The target is the Down syndrome cell adhesion molecule-like protein from Araneoidea.

Target sequence: MNGSFFIKDITRETDEGTYICSAINKQKERVQKELQVKVMKKPQINPFAFPKRLAEGNHVIVTCSVLTGDPPITIRWLKDGMTLNKKMLNIDESSMGHLGSALVFNSVGRSHNGNYTCMAENAAGESNFTATMLVNGK

Starting minibinder sequence: MLRIRFRRGDSLVEVPLPFDGDLTYDSPLRLTLRPPRGPPVVEEVPPAESEEEFRRAVADAVLRGLERSR

Folding the sequences together gives this model.
């Protein structure tokens, strides 16, 4: 296929639904089927942020939640572009299935400084959102 | 049932493959697709030498029909 045949904006309202597909061959054999066409939307993540003016020892909870998008959705966290090592950083995670995930910092320190990215993925694609934690020392 | 999946922007569209095993495939097939809204469209399915080739040809015809039905 040279060039794009694809419709730029597929929507659930116009493209999803029951299509009736019928066929006839030269032998006059005929069949008819109902096709349930489904449209899956990739996840979108609600923006989130860490509190400003964090000090060592503070308690912090940050929540990544899915605004839109079709299940099943897989959610995972990165720190500074790498898989978040929750054990090493003493971070707890509370999963809410495909709706969201929360990270719980019982006592923040300088080792927690950095960029935290939430990744949400389904069969239609992947989205992410990044927030920065800055723990002030002195 | 086999399903066709294809991407359009931020969406994945899933369509069941019709007619698997229901028709002979050694002659041309006229396929009519009636959308939930709008007029029907007609596509031609070429004859095939195997069931696998036939499934691909039907899938291609359904995809062309979906594109034209918008």
């Amino acid at each position: 296929m040279n060039g794009s045949f694809f419709i730029k904006d597929i929507t659930r309202e116009t493209d999803e639904g029951t299509y009736i597909c019928s066929a006839i061959n030269k032998q006059k054999e005929r069949v008819q089927k109902e096709l349930q066409v489904k449209v899956m939307k990739k996840p979108q993540i609600n923006p989130f942020a860490f509190p400003k003016r964090l000090a060592e020892g503070n308690h912090v909870i940050v929540t990544c939640s899915v605004l839109t998008g079709d299940p099943p959705i897989t959610i995972r966290w990165l720190k500074d572009g790498m898989t978040l090592n929750k054990k090493m950083l003493n971070i707890d995670e509370s999963s809410m299935g495909h709706l969201g995930s929360a990270l719980v910092f019982n006592s923040v320190g300088r080792s927690h400084n950095g960029n935290y990215t939430c990744m949400a993925e389904n069969a239609a694609g992947e989205s992410n959102f990044t927030a920065t934690m800055l723990v002030n020392g002195k | 049932m086999l399903r066709i999946r294809f991407r359009r922007g931020d969406s994945l569209v899933e369509v069941p493959l019709p007619f698997d095993g229901d028709l002979t495939y050694d002659s041309p097939l006229r396929l009519t697709l009636r959308p939930p809204r709008g007029p029907p469209v007609v596509e031609e399915v070429p004859p095939a030498e195997s069931e696998e080739e036939f499934r691909r040809a039907v899938a291609d015809a359904v995809l062309r029909g979906l594109e034209r039905s918008r």

Every structure and binding outcome described here was computed rather than measured in an experiment.

## Design 1: Positions 23 and 44

The swaps Leu23→Phe and Glu44→Tyr, made in the starting binder, were expected to reduce affinity. Binder Leu23, in a loop, lay against target Glu29 and Val31. Phenylalanine also reached target Asn25, which lost its hydrogen bond to binder Thr24. Position 44, in the fourth strand, made no lasting target contact in either form. With other contacts gained elsewhere, the loss had no clear explanation. The starting binder remained the current lead.

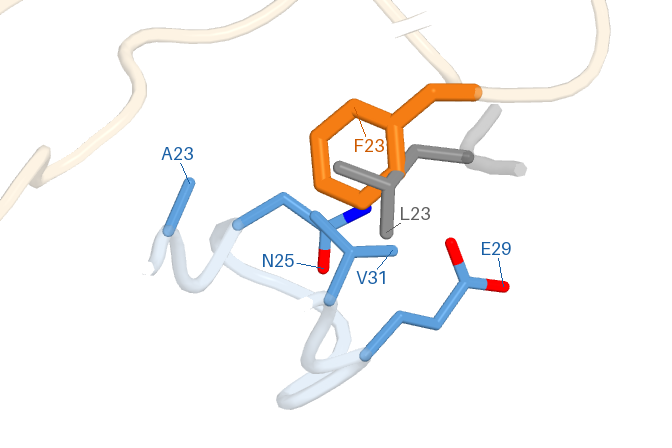
Leu23→Phe, with the old side chain in gray, the new one in orange, and target Ala23, Asn25, Glu29 and Val31 in blue. Here and below, any dashes link polar atoms that lie close in one sampled model; the description keeps to bonds found in a majority of the models.

## Design 2: Positions 9 and 15

Pairing Gly9→Pro with Val15→Ile left predicted affinity about the same. The new loop proline formed a backbone hydrogen bond to target Lys42, while binder Ser11 lost its hydrogen bond to target Lys41, perhaps an even exchange. In the second strand, isoleucine met target Val37 just as valine had. Neither swap was kept.

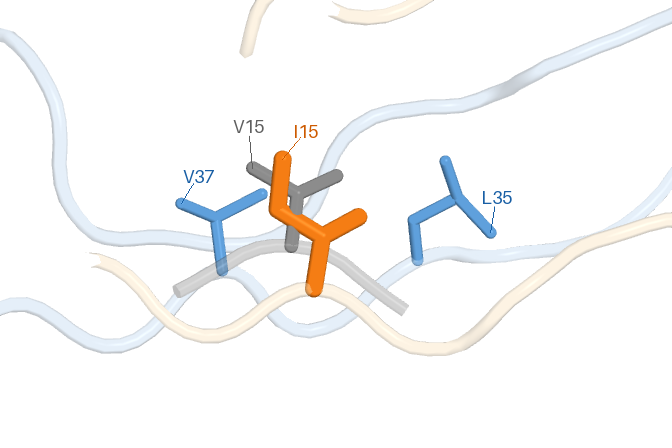
Val15→Ile beside target Leu35 and Val37.

## Design 3: Positions 24 and 70

With Thr24→Tyr and Arg70→Tyr, the design was predicted to bind about as tightly as the current lead. Binder loop position 24 traded hydrogen bonds to target Asn25 and Glu29 for packing against Glu29. At the binder's end, Arg70 had touched target Ile10, bonded to the Asp9 backbone and formed a salt bridge with Asp15; tyrosine rested on target Lys8 instead. Aromatic packing may have offset the missing polar contacts. The current lead stood.

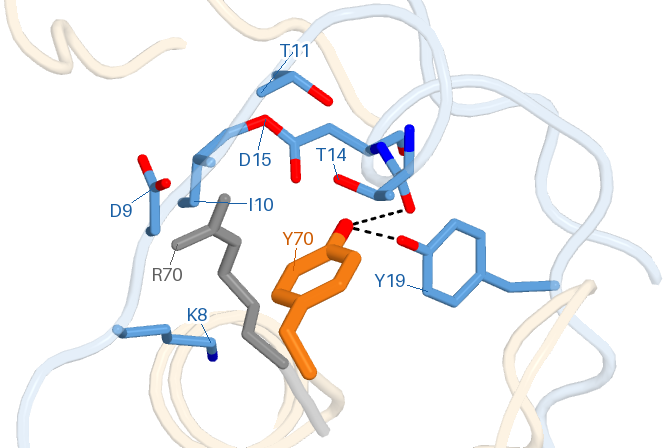
Arg70→Tyr near target Lys8, Asp9, Ile10 and Asp15.

## Design 4: Positions 62 and 67

Val62→Ala and Glu67→Gly produced a large predicted loss and were discarded. These binder helix residues had only grazed target Leu35 and Phe5, respectively, and the variant could not be placed reliably on the target. Such light contacts hardly explain the result. Because glycine tends to destabilize helices and alanine fills less space than valine, the binder's own fold may have suffered.

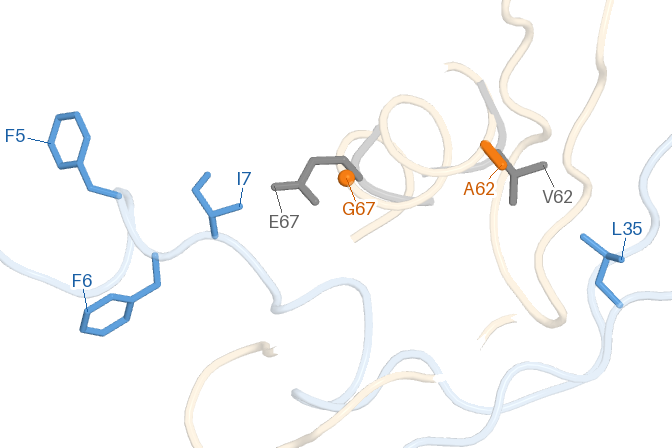
Val62→Ala and Glu67→Gly with target Phe5, Phe6, Ile7 and Leu35.

## Design 5: Positions 18 and 19

The design carrying Pro18→Glu and Phe19→Glu was predicted to bind far more weakly. In the current lead, these loop residues covered a broad target patch: Pro18 lay on Cys21, Lys33 and Leu35, while Phe19 spanned Cys21 to Ala23 and Val31 to Lys33. No dependable binding arrangement emerged for the variant, which was dropped. Burying adjacent negative charges on this largely nonpolar surface was probably costly, since carboxylates must first shed their water.

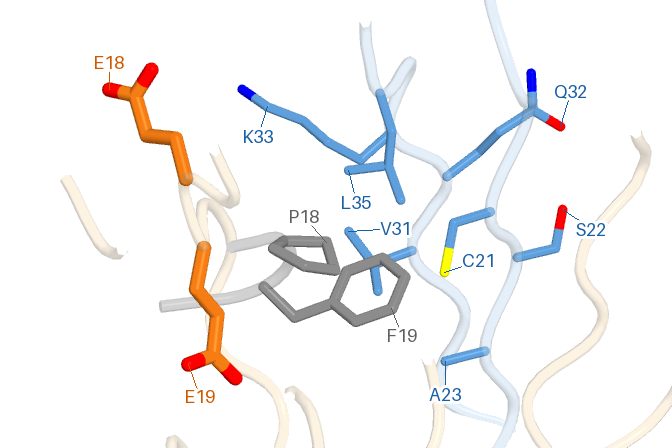
Pro18→Glu and Phe19→Glu with target Cys21, Ala23, Val31, Lys33 and Leu35.

## Design 6: Positions 7 and 33

Arg7→Leu and Leu33→Gln together gave a predicted loss and were not retained. Binder Arg7, in the first strand, had hydrogen-bonded to the backbone of target Ala124, and Leu33, in the third, had nestled against target Tyr19 and Cys21. The variant's placement was uncertain. Either swap could have mattered, as a leucine side chain cannot donate a hydrogen bond and glutamine is a polar substitute for a hydrophobic contact.

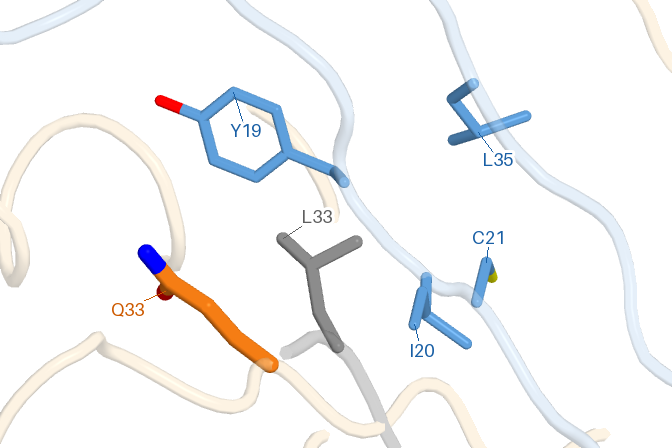
Leu33→Gln, with the variant superimposed on the earlier design's pose, near target Tyr19, Ile20, Cys21 and Leu35.

## Design 7: Positions 13 and 28

Combining Val13→Ala with Pro28→Tyr was expected to reduce affinity, so the current lead stayed. Binder Val13, in the second strand, had touched target Ile10, and loop residue Pro28 had leaned on target Lys26. The new complex was too uncertain for its contacts to be read. Alanine may have left a hydrophobic gap, or removing proline may have loosened the loop.

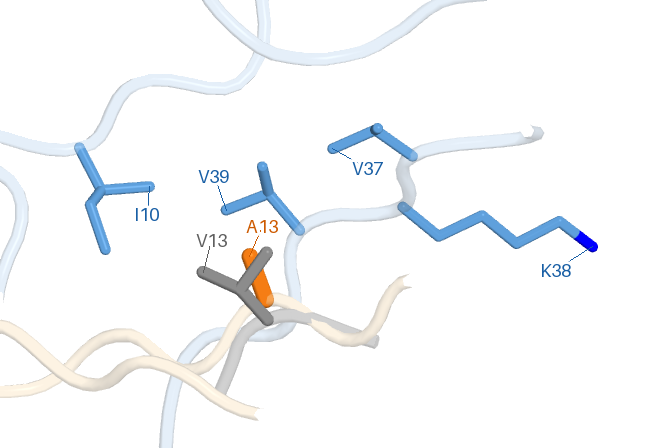
Val13→Ala among target Ile10, Val37, Lys38 and Val39.

## Design 8: Positions 13 and 15

Val13→Met and Val15→Ile yielded a predicted gain, and this design became the current lead. Where binder Val13 had reached only target Ile10, the longer, flexible methionine also touched Asp15 and Val37. Binder Ile15 preserved the contact with target Val37. Since Val15→Ile had been part of the neutral pair in Design 2, fuller packing by methionine is a plausible explanation, although neither swap was tested alone.

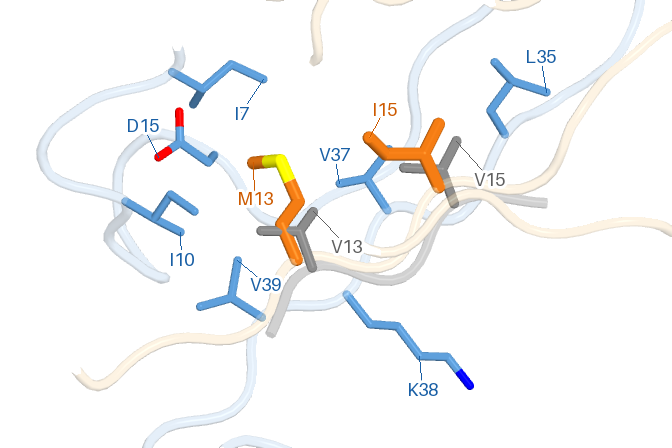
Val13→Met and Val15→Ile with target Ile10, Asp15, Leu35 and Val37.

## Design 9: Positions 13 and 63

After Met13→Gln and Leu63→Val, the binder was predicted to bind more weakly than the new current lead. Glutamine still met target Ile10 and Val37 but exchanged Asp15 for Val39, and hydrogen bonds to target Lys41 and Ala123 disappeared elsewhere. Binder helix position 63 stayed against target Phe5. Glutamine approaches methionine in length, so its polarity may have been the drawback among hydrophobic neighbors. Both swaps were set aside.

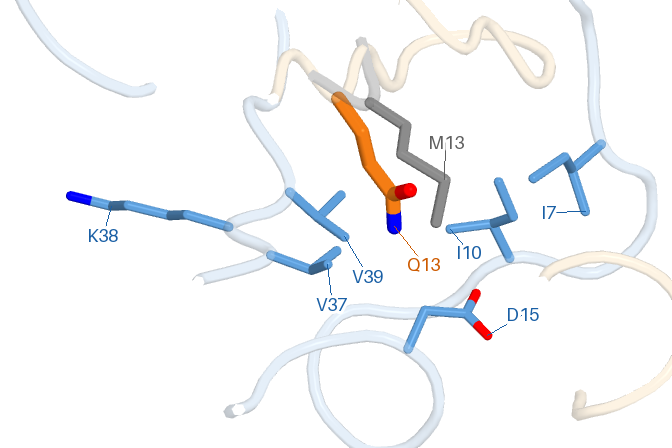
Met13→Gln near target Ile10, Asp15, Val37 and Val39.

## Design 10: Positions 34 and 37

The charge reversals Arg34→Glu and Arg37→Glu made little difference to predicted affinity and were not adopted. Binder position 34, in the third strand, kept both its packing and its backbone hydrogen bonding with target Ile20, neither of which requires a particular charge. In the following loop, Arg37 had only brushed target Glu13, so glutamate's lack of contact probably cost little.

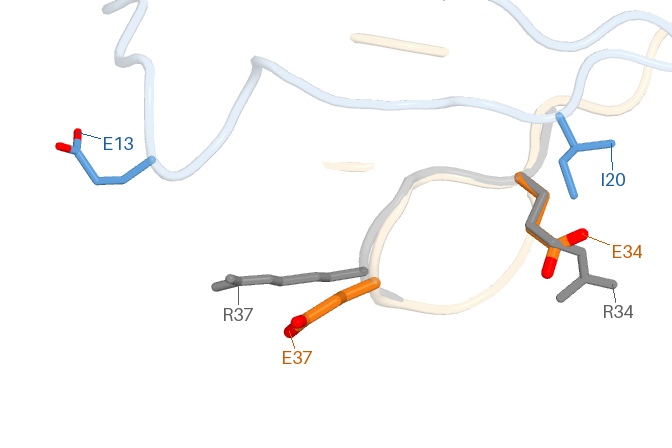
Arg34→Glu and Arg37→Glu with target Glu13 and Ile20.

## Design 11: Positions 8 and 11

Arg8→Asn with Ser11→Asn was expected to leave affinity essentially unchanged. In the binder's first strand, Asn8 stayed against target Ile10 and added a hydrogen bond to the Ile7 backbone. In the second, Asn11 bonded to the backbone of target Ile10 in place of Lys41 and also touched Val39. New hydrogen bonds often bring little net benefit because they replace bonds to water. The current lead was retained.

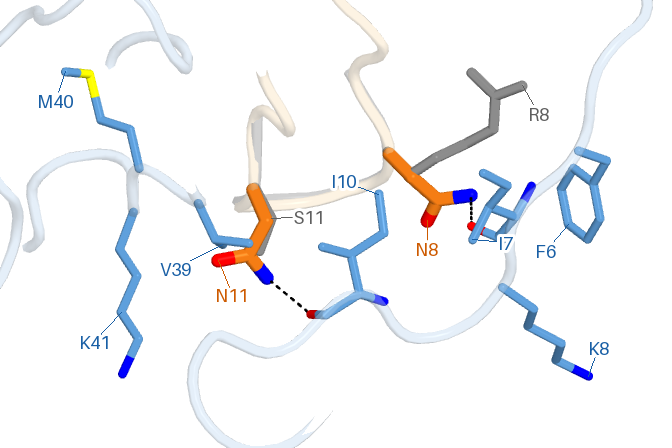
Arg8→Asn and Ser11→Asn beside target Ile7, Ile10, Val39 and Lys41.

## Design 12: Positions 14 and 34

Glu14→Ile and Arg34→Glu were expected to enhance affinity, and both passed into the current lead. Binder position 14 kept its backbone pairing with target Lys38, and isoleucine added packing against target Met40. Binder Glu34 engaged target Ile20 as arginine had. Isoleucine favors strands and offers methionine a nonpolar partner, so it may have supplied the gain. The neutral Design 10 fits that reading without proving it.

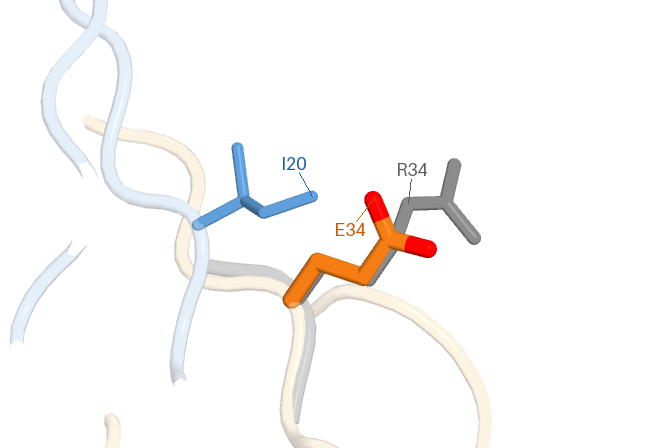
Arg34→Glu next to target Ile20.

## Design 13: Positions 11 and 13

Ser11→Val and Met13→Val led to a predicted loss and were abandoned. Binder Val11 touched target Ile10, Val39, Met40 and Lys41, but lacked serine's hydrogen bond to Lys41. Returning position 13 to valine preserved contact with target Ile10 while giving up Asp15. The result again suggested that reach matters at position 13, though the missing hydrogen bond may also have counted.

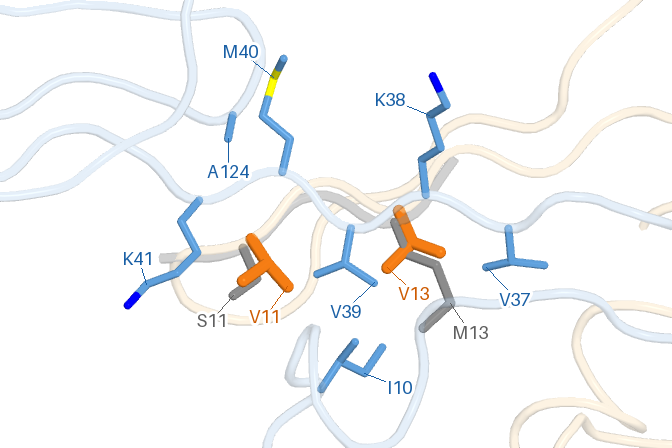
Ser11→Val and Met13→Val with target Ile10, Val39, Met40 and Lys41.

## Design 14: Positions 14 and 67

A design with Ile14→Phe and Glu67→Ser was predicted to bind more weakly. Binder Phe14 retained the backbone pairing with target Lys38 and the contact with Met40, and also lay against Lys38. In the helix, serine lost the contact that Glu67 had made with target Ile7. That gap, serine's weak preference for helices or a poorer fit of the ring could each have contributed. The current lead was unchanged.

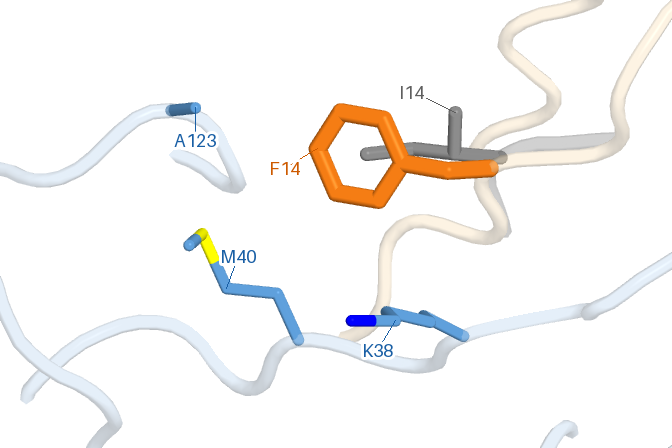
Ile14→Phe beside target Lys38, Met40 and Ala123.

## Design 15: Positions 6 and 19

Phe6→Tyr and Phe19→Tyr, each adding only a hydroxyl, were expected to reduce affinity. In the binder's first strand, Tyr6 kept target Ile10 but lost Ile7. Binder Tyr19 made no stable target contact, whereas phenylalanine had covered Cys21, Ser22, Ala23, Val31 and Lys33. This patch may offer neither room nor a bonding partner for a buried hydroxyl. Both phenylalanines stayed.

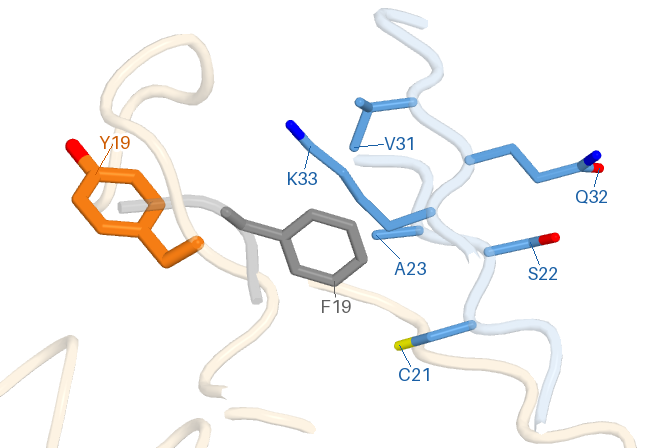
Phe19→Tyr with target Cys21, Ser22, Ala23, Val31 and Lys33.

## Design 16: Positions 18 and 60

For Pro18→Val with Asp60→Tyr, the outcome was a predicted loss, and neither was kept. Binder Val18 held on to target Lys33 but left Cys21 and Leu35, while neighboring Phe19 lost target Cys21, Ser22 and Ala23. Proline's rigid ring may therefore help seat the loop. In the helix, Tyr60 reached target Met1 and Phe5 where aspartate had lacked a lasting contact, but this did not rescue the design.

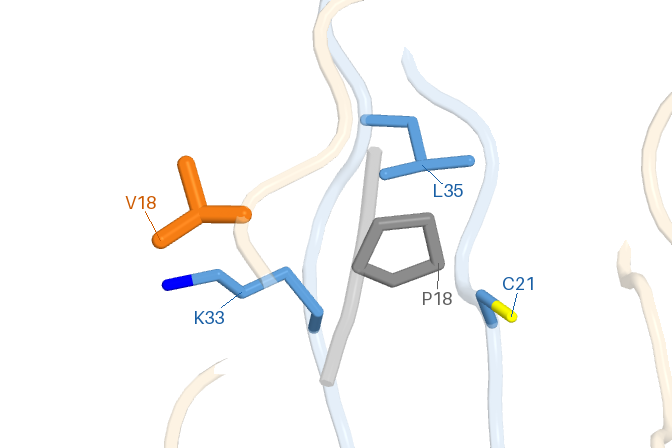
Pro18→Val near target Cys21, Lys33 and Leu35.

## Design 17: Positions 23 and 67

With Leu23→Phe and Glu67→Gln, the design was predicted to bind more tightly and became the current lead. Binder Leu23 had touched only target Val31; the larger ring added Ala23 and Asn25. Binder Gln67 exchanged target Ile7 for Phe5 and Phe6 and hydrogen-bonded to the Phe6 backbone, plausibly because an amide can donate a bond that a carboxylate cannot. Leu23→Phe had accompanied a predicted loss in Design 1, so its partner swap or the surrounding sequence probably mattered.

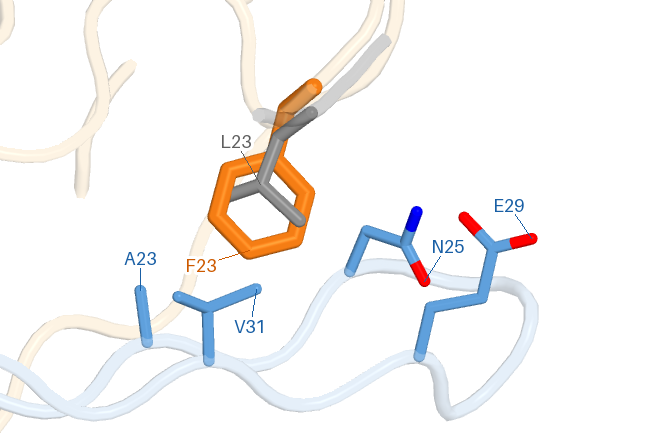
Leu23→Phe among target Ala23, Asn25, Glu29 and Val31.

## The final design

Design 17 was the best overall, with a large predicted gain over the start. It carried Val13→Met, Glu14→Ile, Val15→Ile, Leu23→Phe, Arg34→Glu and Glu67→Gln.

Final sequence: MLRIRFRRGDSLMIIPLPFDGDFTYDSPLRLTLEPPRGPPVVEEVPPAESEEEFRRAVADAVLRGLQRSR

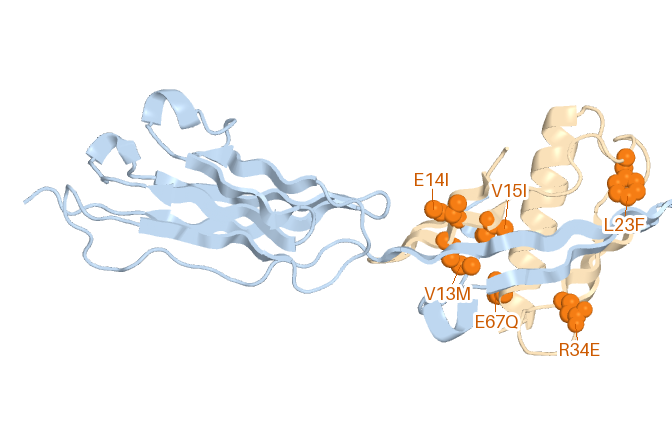
The final complex, with the target in pale blue, the binder in pale orange and side chains that differ from the start as orange spheres.

## What the predictions favored

The predictions favored backbone pairing reinforced by hydrophobic side chains. Binder positions 10, 12 and 14 paired with target Lys42, Met40 and Lys38, and positions 30, 32 and 34 with target Ile24, Ser22 and Ile20. Because swaps came in pairs, individual preferences remain inferences: a long nonpolar residue at 13 for target Ile10 and Val37, isoleucine at 14 for Met40, a branched hydrophobic residue at 15, and leucine at 33 for Tyr19 and Cys21.

In the binder's loop, rigid Pro18 and nonpolar Phe19 appeared central. Phe23 was favored together with helix residue Gln67, which bonded to the target backbone. Positions 34 and 37 tolerated charge reversal.

The predictions argued against charges at binder positions 18 and 19, replacing Pro18, adding hydroxyls to the rings at 6 and 19, short or polar residues at 13, a polar residue at 33, and trimming the helix at 62 and 67.